Antibody Fv mutants against a thioredoxin family protein

Target, a thioredoxin family protein from Gammaproteobacteria (possibly one domain of it): MLKIESAQALSDARNGASLILFGGEQCGVCHALKPKLQDMLSTEFPLVSGYYIDCHGRAAGTCAQERVFSLPVVQIWLEGKLFAEFSRVFSLGQVQAAIAHPYRLLFE

Starting antibody Fv: VH: QVQLQESGPGLVKPSETLSLTCTVSGYSISRKDLWGWIRQPPGKGLEWIGSIFASRFTSYNPSLKTRVTISVDTSKNQFSLKLSSVTAADTAVYYCARLVLPRPRRRPPGDDASDIWGQGTMVTVSS VL: QSALTQPPSASGSPGQSVTISCTGTSSDDIGYNYVSWYQQHPGKAPKLMIYEDSKRPSGVPDRFSGSKSGNTASLTVSGLQAEDEADYYCSSFWPNLRVVFGGGTKLTVL

Backbone model:
């Protein structure tokens, strides 16, 4: 996953097909989720770019501006639009299911 | 068997719009493929201009994005490039291509694991 | 402007091996992106030599091999032949389906 460290980098990430994980150094669930999301993207959705934003580090102000006050949050962006968002409690299967159909329509 | 051929004016005046068409033969344009425009100024490297899927999902080079439009016409089996407000810096050989896409690792490979490029067309921007 | 850095030139004698590197920037990690390699002879369209980091299209000799480690991809040409003298470009899907080419490497066979 590519690290987002600024509001501009976050804005740039939203202009394509992307999965954005809002996480933090002190978030154990985020650390467990990150590699699973990377594997899912590389094996099933290689045309979706994966991004990670550390809300406990340099990008804390950016996360606050996005009103991300609890972790983890996963956003799916397609063509500059927020397509799906998952917060706090969700499964990898729910994220996979949200991407699969629009991915097929756009790229398959 | 599959062929791509660029067509359009070889000479374009400054400030006008460069317009090229790529005609695909021996293969139907499909949503599985990435249809791209790439250019190469004389003596210089390759520069990707942009790409389109048959679904009309587009991606453009950020340095050109404000001047570029790529479209697909599935009924004519063609895709096209428009580059507005051209200058001498836009003088290049222009290629169209079907670019190999990364495939899901858990799905069997398709039958299309190769690029196909047109022969290229020189476009000169001059008064 | 290229986010993928290649040496501008490389050389080797017939029968030797040459490796051409392709490195992403510190802000752009190609470790999770697929890398392709293209060969281009003068006046010709580029030809795909390697895709998905290390796979060869049908008809490309196995003396062309690709690898990737960290933020660096490599093209190795073994058993150099005169016809291998060409320009070589790496390429990747840089974030959000942007296609990025390296600056190119001119390979000379001595």
């Amino acid at each position: 996953m590519l690290k987002i460290e600024s509001a501009q980098a976050l804005s740039d990430a939203r202009n394509g097909a992307s999965l954005i994980l809002f996480g933090g150094e002190q978030c154990g669930v985020c650390h467990a989720l990150k590699p699973k999301l990377q594997d899912m993207l590389s094996t099933e959705f290689p045309l979706v770019s994966g991004y990670y934003i550390d809300c406990h580090g340099r990008a804390a102000g950016t996360c606050a501006q996005e009103r991300v006050f609890s972790l983890p949050v996963v956003q799916i962006w397609l063509e500059g639009k927020l397509f799906a968002e998952f917060s706090r409690v969700f499964s990898l299967g729910q994220v996979q299911a949200a991407i699969a159909h629009p991915y097929r329509l756009l790229f398959e | 068997q599959v062929q791509l051929q660029e067509s359009g004016p070889g000479l374009v005046k400054p400030s006008e719009t460069l317009s090229l068409t790529c005609t695909v033969s021996g293969y139907s344009i499909s949503r599985k493929d990435l249809w791209g425009w790439i250019r190469q100024p004389p003596g210089k490297g390759l520069e990707w201009i942009g790409s389109i899927f048959a679904s009309r999902f587009t991606s453009y080079n950020p340095s050109l994005k404000t001047r570029v439009t790529i479209s697909v016409d599935t009924s004519k089996n063609q895709f096209s490039l428009k580059l507005s407000s051209v200058t001498a810096a836009d003088t290049a050989v222009y290629y169209c291509a079907r670019l190999v896409l990364p495939r899901p690792r858990r799905r069997p490979p398709g039958d299309d694991a190769s690029d196909i490029w047109g022969q290229g067309t020189m476009v000169t921007v001059s008064s | 402007q290229s986010a993928l850095t290649q040496p501008p030139s490389a050389s080797g004698s017939p029968g030797q091996s040459v490796t051409i590197s392709c490195t992403g920037t510190s802000s752009d990690d190609i470790g999770y992106n697929y890398v392709s390699w293209y060969q281009q002879h003068p006046g010709k369209a580029p030809k795909l030599m390697i895709y998905e980091d290390s796979k060869r299209p049908s008809g490309v000799p196995d003396r062309f091999s690709g690898s990737k480690s960290g933020n660096t991809a490599s093209l190795t040409v073994s058993g150099l032949q005169a016809e291998d003298e060409a320009d070589y470009y790496c390429s990747s899907f840089w974030p959000n389906l942007r296609v990025v080419f390296g600056g190119g490497t001119k390979l000379t066979v001595l």

Antibody residues carry H: (heavy chain) or L: (light chain) and are numbered sequentially along each chain; unprefixed residues belong to the target. All structures here were modelled, and every effect on binding is a prediction drawn from them, not a measurement.

In the starting model, CDR-H3 lay along Thr43 and Glu44 of a helix and the following loop residues Pro46 and Leu47, and formed a salt bridge to Glu108. CDR-H2 met Phe107 and Glu79, while the light chain reached Leu2, Gln38, Ser49 and Tyr51. Each mutant was built on and compared with the incumbent, the best design up to that point.

Mutant 1. The sequence containing H:F53M and H:S55E was predicted to bind the target more loosely. H:Met53 rested against Phe107 in CDR-H2, as H:Phe53 had, and position H:55 made no lasting contact as either serine or glutamate. A flexible methionine may have matched the target's ring less well than another ring did, but the added negative charge could also have mattered. Neither mutation was kept.

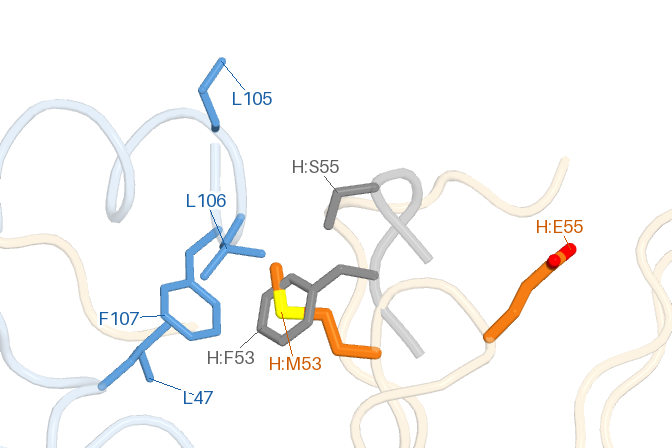
H:F53M and H:S55E near Leu47, Leu105, Leu106 and Phe107, with old side chains in gray, new ones in orange and target residues in blue. Here and below, any dashes link polar atoms that lie close in one sampled model; only those that persist from model to model count as bonds in the text.

Mutant 2. Under L:N33G and L:P95A, predicted affinity went up. Position L:33 in CDR-L1 had no stable contact before or after. In CDR-L3, L:Pro95 had packed against Leu2, whereas the alanine only grazed Leu2, Ser49 and Tyr51. These contacts did not explain the gain, though both mutations allow more backbone freedom and may have helped the loops settle. This mutant became the incumbent.

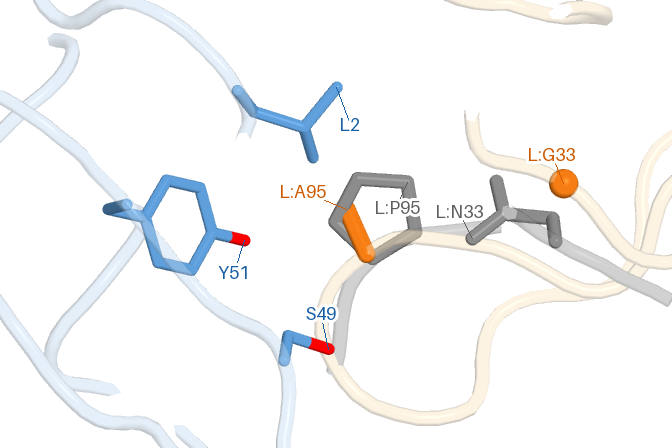
L:P95A and L:N33G, with Leu2, Ser49 and Tyr51.

Mutant 3. Modelled binding by the H:K32L variant trailed that of the incumbent by a wide margin. H:Lys32 in CDR-H1 had lain against Glu108, and with leucine there the antibody could not be placed reliably on the target. A long, positively charged side chain probably suited this acidic end of the target better than a branched hydrocarbon. The lysine stayed.

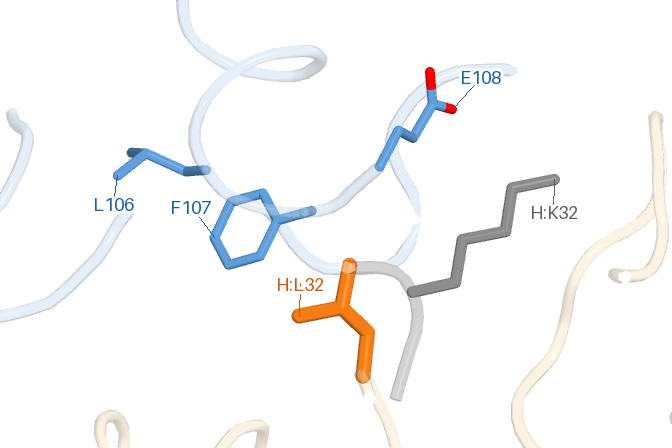
H:K32L beside Leu106, Phe107 and Glu108.

Mutant 4. Applied together, H:S30N and L:A95P were predicted to be roughly neutral for binding. Position H:30 stayed clear of the target. The restored proline packed against Leu2 again, and neighbouring L:Trp94 picked up Ser49. Either proline or alanine therefore seemed acceptable at L:95, hinting that L:N33G had mattered more in mutant 2, although the accompanying H:S30N left this uncertain. The incumbent was retained.

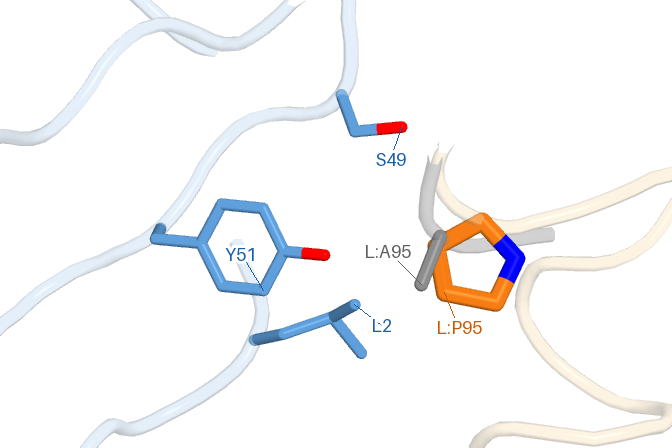
L:A95P, with Leu2, Ser49 and Tyr51.

Mutant 5. The sequence containing L:L97F was predicted to bind more tightly. Both leucine and phenylalanine at this CDR-L3 position contacted Leu47 and Phe107, but the larger ring plausibly covered the hydrophobic patch more fully. The gain came even though H:Phe57 left Leu106 and L:Asn96 lost a hydrogen bond to the Asp12 backbone. L:Phe97 was carried forward.

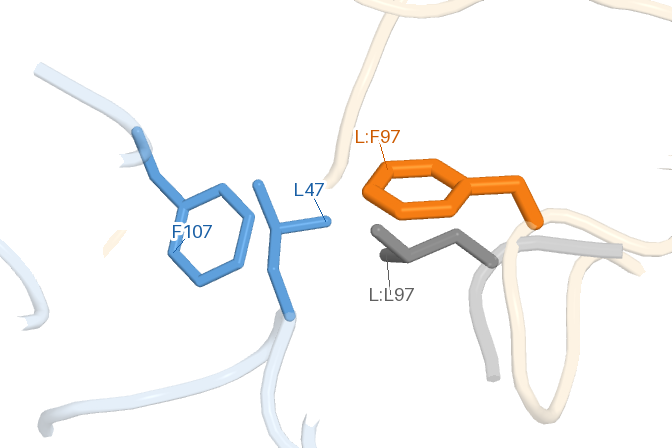
L:L97F against Leu47 and Phe107.

Mutant 6. Under H:F57D and L:F93Y, expected affinity fell sharply. H:Phe57 in CDR-H2 had rested on Glu79 and Phe107, and L:Phe93 in CDR-L3 on Leu47; the mutant gave no dependable binding geometry. Aspartate would remove a ring and put negative charge beside Glu79, while tyrosine would bring a hydroxyl toward a nonpolar surface. Either could have been responsible, and both were discarded.

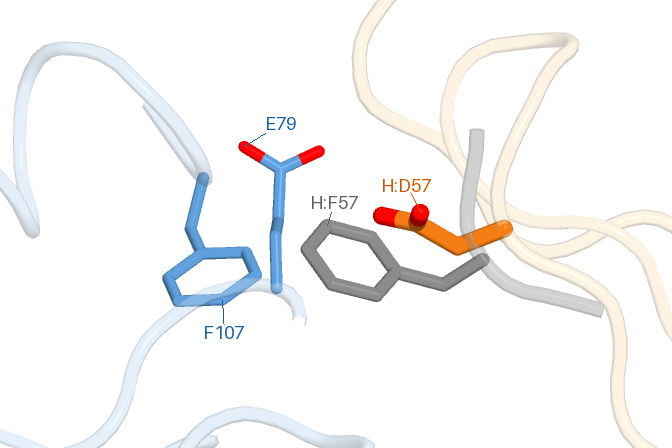
H:F57D near Glu79 and Phe107, with the variant laid onto the earlier design's pose.

Mutant 7. Predicted binding by the variant with H:R103Q and L:I30L resembled that of the incumbent. Arginine and glutamine at H:103 in CDR-H3 each just brushed Pro46, and L:30 remained off the interface. L:Tyr34 gained a hydrogen bond to the Ser42 backbone without evident benefit. The charge at H:103 seemed dispensable in this background. Neither mutation was adopted.

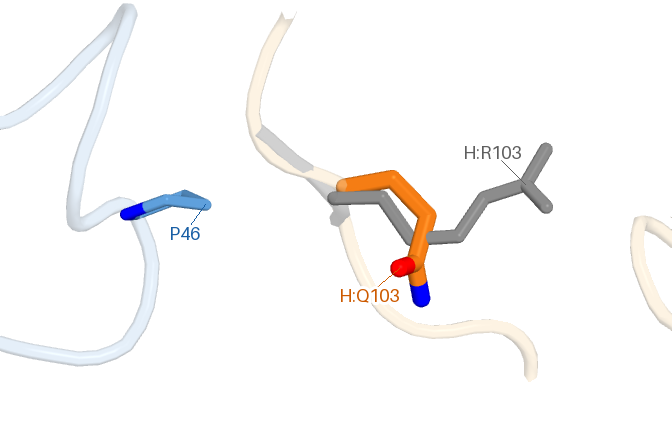
H:R103Q next to Pro46.

Mutant 8. Applied to this binder, L:Y32V was predicted to be about neutral. In the incumbent, L:Tyr32 of CDR-L1 packed against Met1 and Leu2 and hydrogen-bonded to the Gly50 backbone. Valine kept the packing and gave up the bond, suggesting that nonpolar contact with the target's N-terminus was sufficient here. The tyrosine stayed.

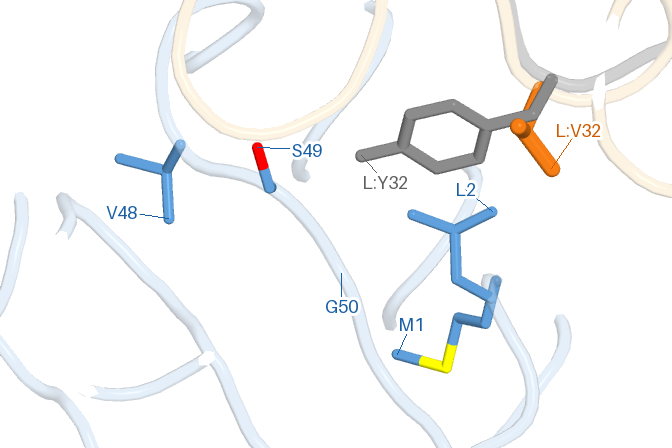
L:Y32V, with Met1, Leu2, Val48, Ser49 and Gly50.

Mutant 9. The sequence containing H:F53Y and L:F97L was predicted to bind far more loosely. H:Tyr53 kept the contact with Phe107, added Leu47 and formed a hydrogen bond to the Phe107 backbone. L:Leu97, however, lost Phe107 and scarcely reached Leu47. The poorer coverage agreed with mutant 5, but the tyrosine may have shared in the loss despite its extra contacts. Both phenylalanines were retained.

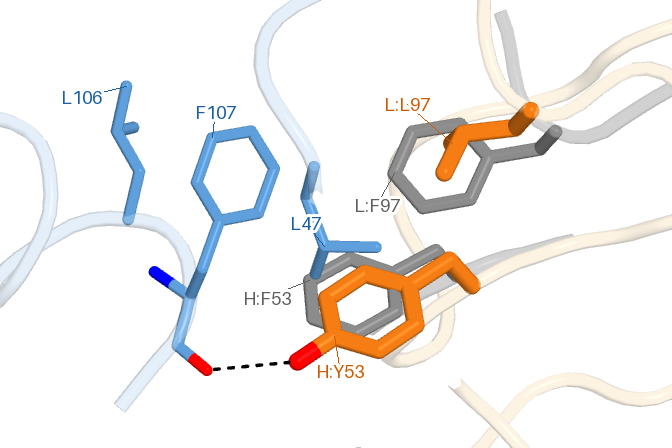
H:F53Y and L:F97L around Leu47, Leu106 and Phe107.

Mutant 10. Under L:F93I, computed affinity dropped steeply. The phenylalanine had packed on Leu47, but the shorter, β-branched isoleucine made no stable contact. Losses spread further: H:Pro104 left Glu44, H:Arg105 lost its main-chain hydrogen bond with Thr43, and L:Asp28 left Leu2. A new bond from L:Tyr34 to the Ser42 backbone did not compensate. The ring probably helped seat the surrounding loops, and it was kept.

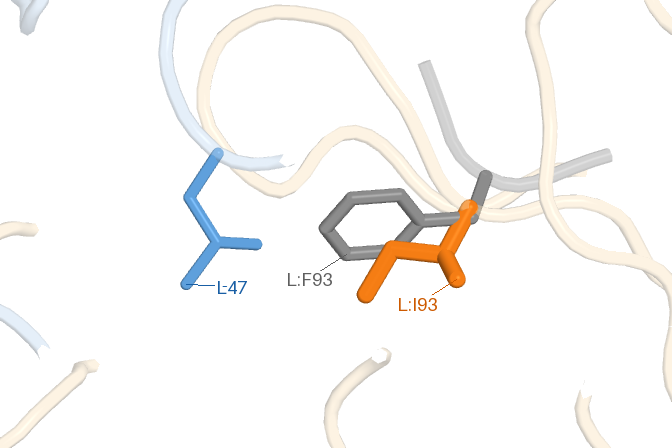
L:F93I beside Leu47.

Mutant 11. Modelled binding by the H:K32M variant fell far short of the incumbent's. By now H:Lys32 hydrogen-bonded to the backbone of Leu105 and Glu108 and packed along Leu106, Phe107 and Glu108. With methionine, no convincing complex emerged. Methionine is unbranched and of similar reach, so this result and mutant 3 together pointed to the charged amino group, which can cap exposed carbonyls at a helix end. The lysine again stayed.

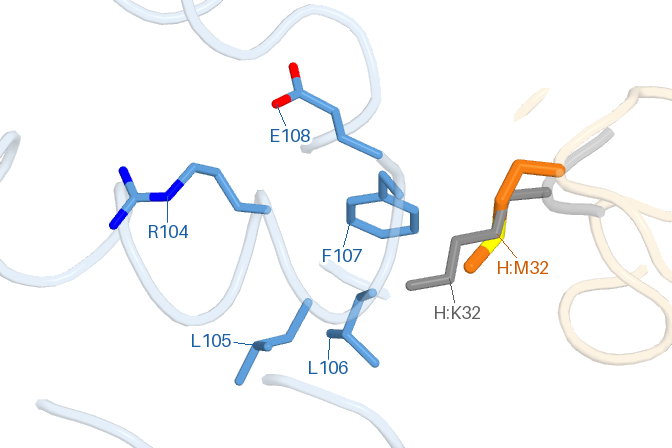
H:K32M beside target residues Arg104 through Glu108.

Mutant 12. Applied together, H:F53W and H:R105H were predicted to be strongly detrimental. H:Trp53 stayed on Phe107 and added a hydrogen bond to the Leu106 backbone, and H:Phe57 regained Leu106. In CDR-H3, H:His105 preserved the main-chain bond with Thr43 and also packed against it. The contacts did not account for the loss; the bulk of tryptophan and the removal of positive charge were both possible causes. The mutant was dropped.

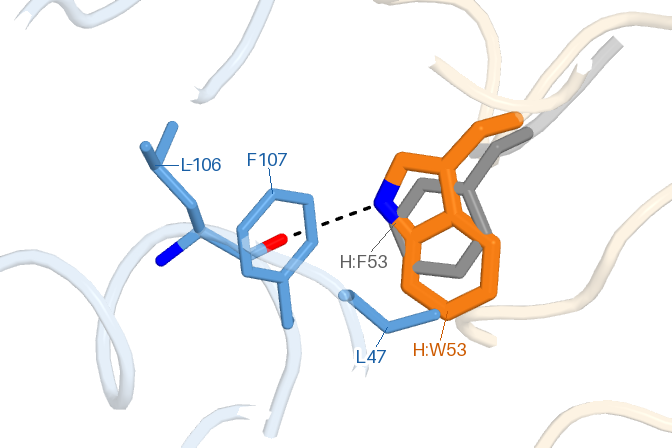
H:F53W, with Leu47, Leu106 and Phe107.

Mutant 13. The sequence containing H:R103F was predicted to bind much more loosely. The arginine had only skimmed Pro46, whereas the phenylalanine packed on Leu47 and the antibody took a different pose. Since glutamine had been tolerated, lost charge seemed an unlikely cause. The new ring may instead have competed for a surface that other antibody residues already covered. H:Arg103 was retained.

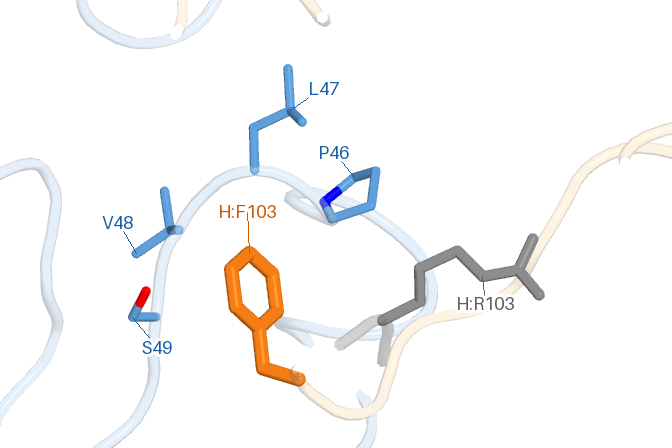
H:R103F near Pro46, Leu47, Val48 and Ser49, with the old binder laid onto the new pose.

Mutant 14. Under H:P102G, predicted affinity went down markedly. H:Pro102 had sat against Pro46 and Leu47, and the glycine variant had no well-defined position on the target. Glycine removes both the nonpolar ring and its restraint on the backbone, probably a costly combination in a long CDR-H3. The proline stayed.

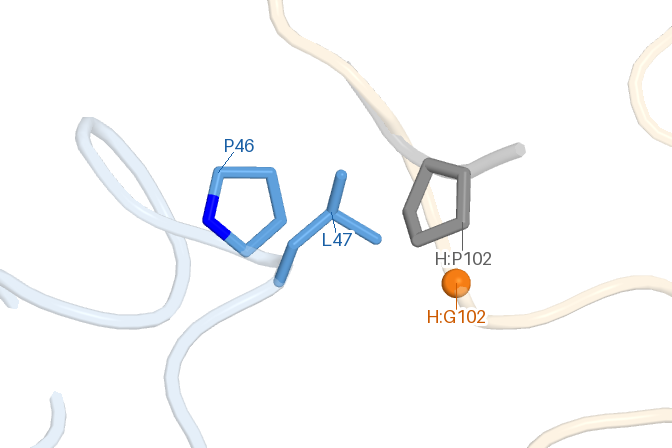
H:P102G beside Pro46 and Leu47.

Mutant 15. Predicted binding by the variant with H:L101V and L:W94G surpassed that of the incumbent. H:Leu101 in CDR-H3 had made only glancing contact with Leu47, while the smaller valine packed against it. L:Gly94 gave up the tryptophan's contact with Leu2. Elsewhere, H:Phe53 gained Leu47 and H:Phe57 gained Leu106. Removing bulk may have let the antibody close more snugly on the hydrophobic patch, though neither mutation was tested alone. This became the incumbent.

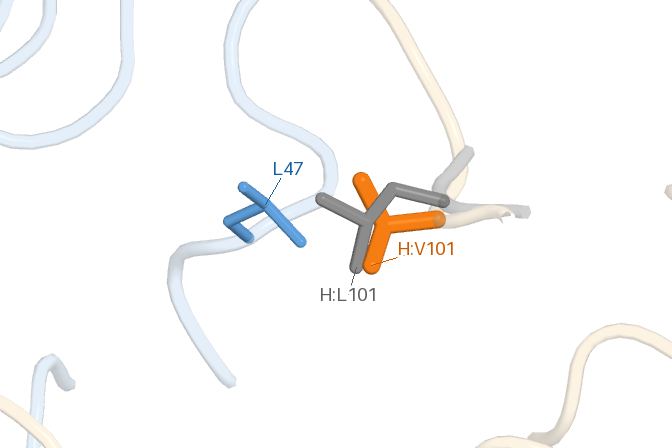
H:L101V against Leu47.

Mutant 16. Applied to this binder, L:Y32V and L:A95I were predicted to be highly detrimental. The pose shifted, and L:Val32 left Met1, Leu2 and Gly50 to hydrogen-bond to Ser42 through its backbone. L:Ile95 packed on Gln38 and Ser49, replacing the alanine's light contacts with Leu2, Ser49 and Tyr51. CDR-H3 lost the H:Pro102–Leu47 and H:Pro104–Glu44 packing and the H:Arg105–Thr43 main-chain bond. Because L:Y32V alone had been neutral, the bulkier isoleucine was the likelier cause, although that earlier test used a different background. Neither mutation was kept.

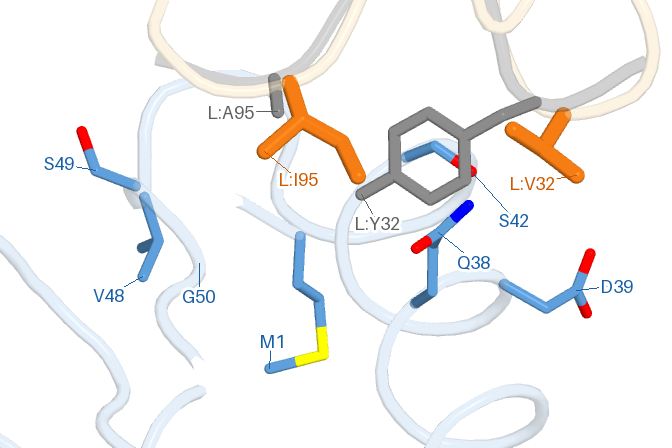
L:Y32V and L:A95I near Met1, Gln38, Ser42, Ser49 and Gly50, with the old binder laid onto the new pose.

The best design overall was mutant 15, carrying H:L101V, L:N33G, L:W94G, L:P95A and L:L97F. It was predicted to bind far better than the starting antibody, with a confidently modelled interface.

Final antibody Fv: VH: QVQLQESGPGLVKPSETLSLTCTVSGYSISRKDLWGWIRQPPGKGLEWIGSIFASRFTSYNPSLKTRVTISVDTSKNQFSLKLSSVTAADTAVYYCARLVVPRPRRRPPGDDASDIWGQGTMVTVSS VL: QSALTQPPSASGSPGQSVTISCTGTSSDDIGYGYVSWYQQHPGKAPKLMIYEDSKRPSGVPDRFSGSKSGNTASLTVSGLQAEDEADYYCSSFGANFRVVFGGGTKLTVL

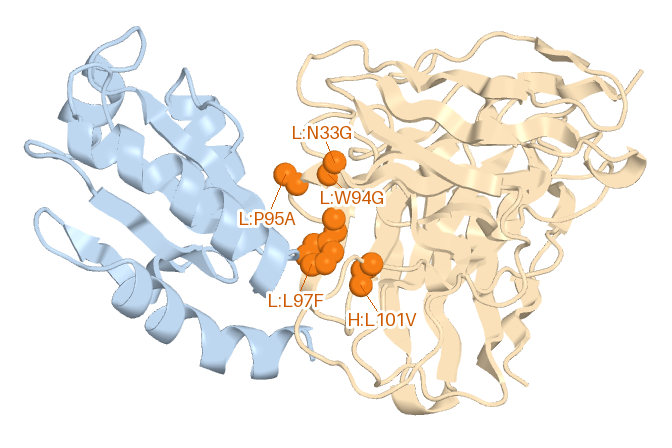
The whole final complex, with the target in pale blue, the binder in pale orange and side chains that differ from the start as orange spheres.

Against this target, the predictions favored close nonpolar coverage of Leu47 and Phe107. L:Phe93, L:Phe97 and H:Pro102 had the clearest support from single mutations. H:Phe53, H:Phe57 and the compact H:Val101 completed the patch, though they were only varied alongside other positions. At the target's C-terminal end, the models favored lysine at H:32, bonding to the backbone of Leu105 and Glu108. The final model also had salt bridges from H:Arg56 to Glu79 and from H:Arg106 to Glu108, neither tested by mutation. Along the helix, H:Pro104 on Glu44 and the main-chain bond from H:105 to Thr43 appeared to hold CDR-H3 in place.

On the light-chain side, the predictions favored small residues at L:33, L:94 and L:95, all introduced through paired mutations, with proline also tolerated at L:95. They disfavored nonpolar replacements for H:Lys32, shorter aliphatic side chains at L:93 and L:97, glycine at H:102 and phenylalanine at H:103. Aspartate at H:57, isoleucine at L:95 and any departure from H:Phe53 were suspect on weaker evidence. Added contacts or hydrogen bonds alone were a poor guide to predicted binding.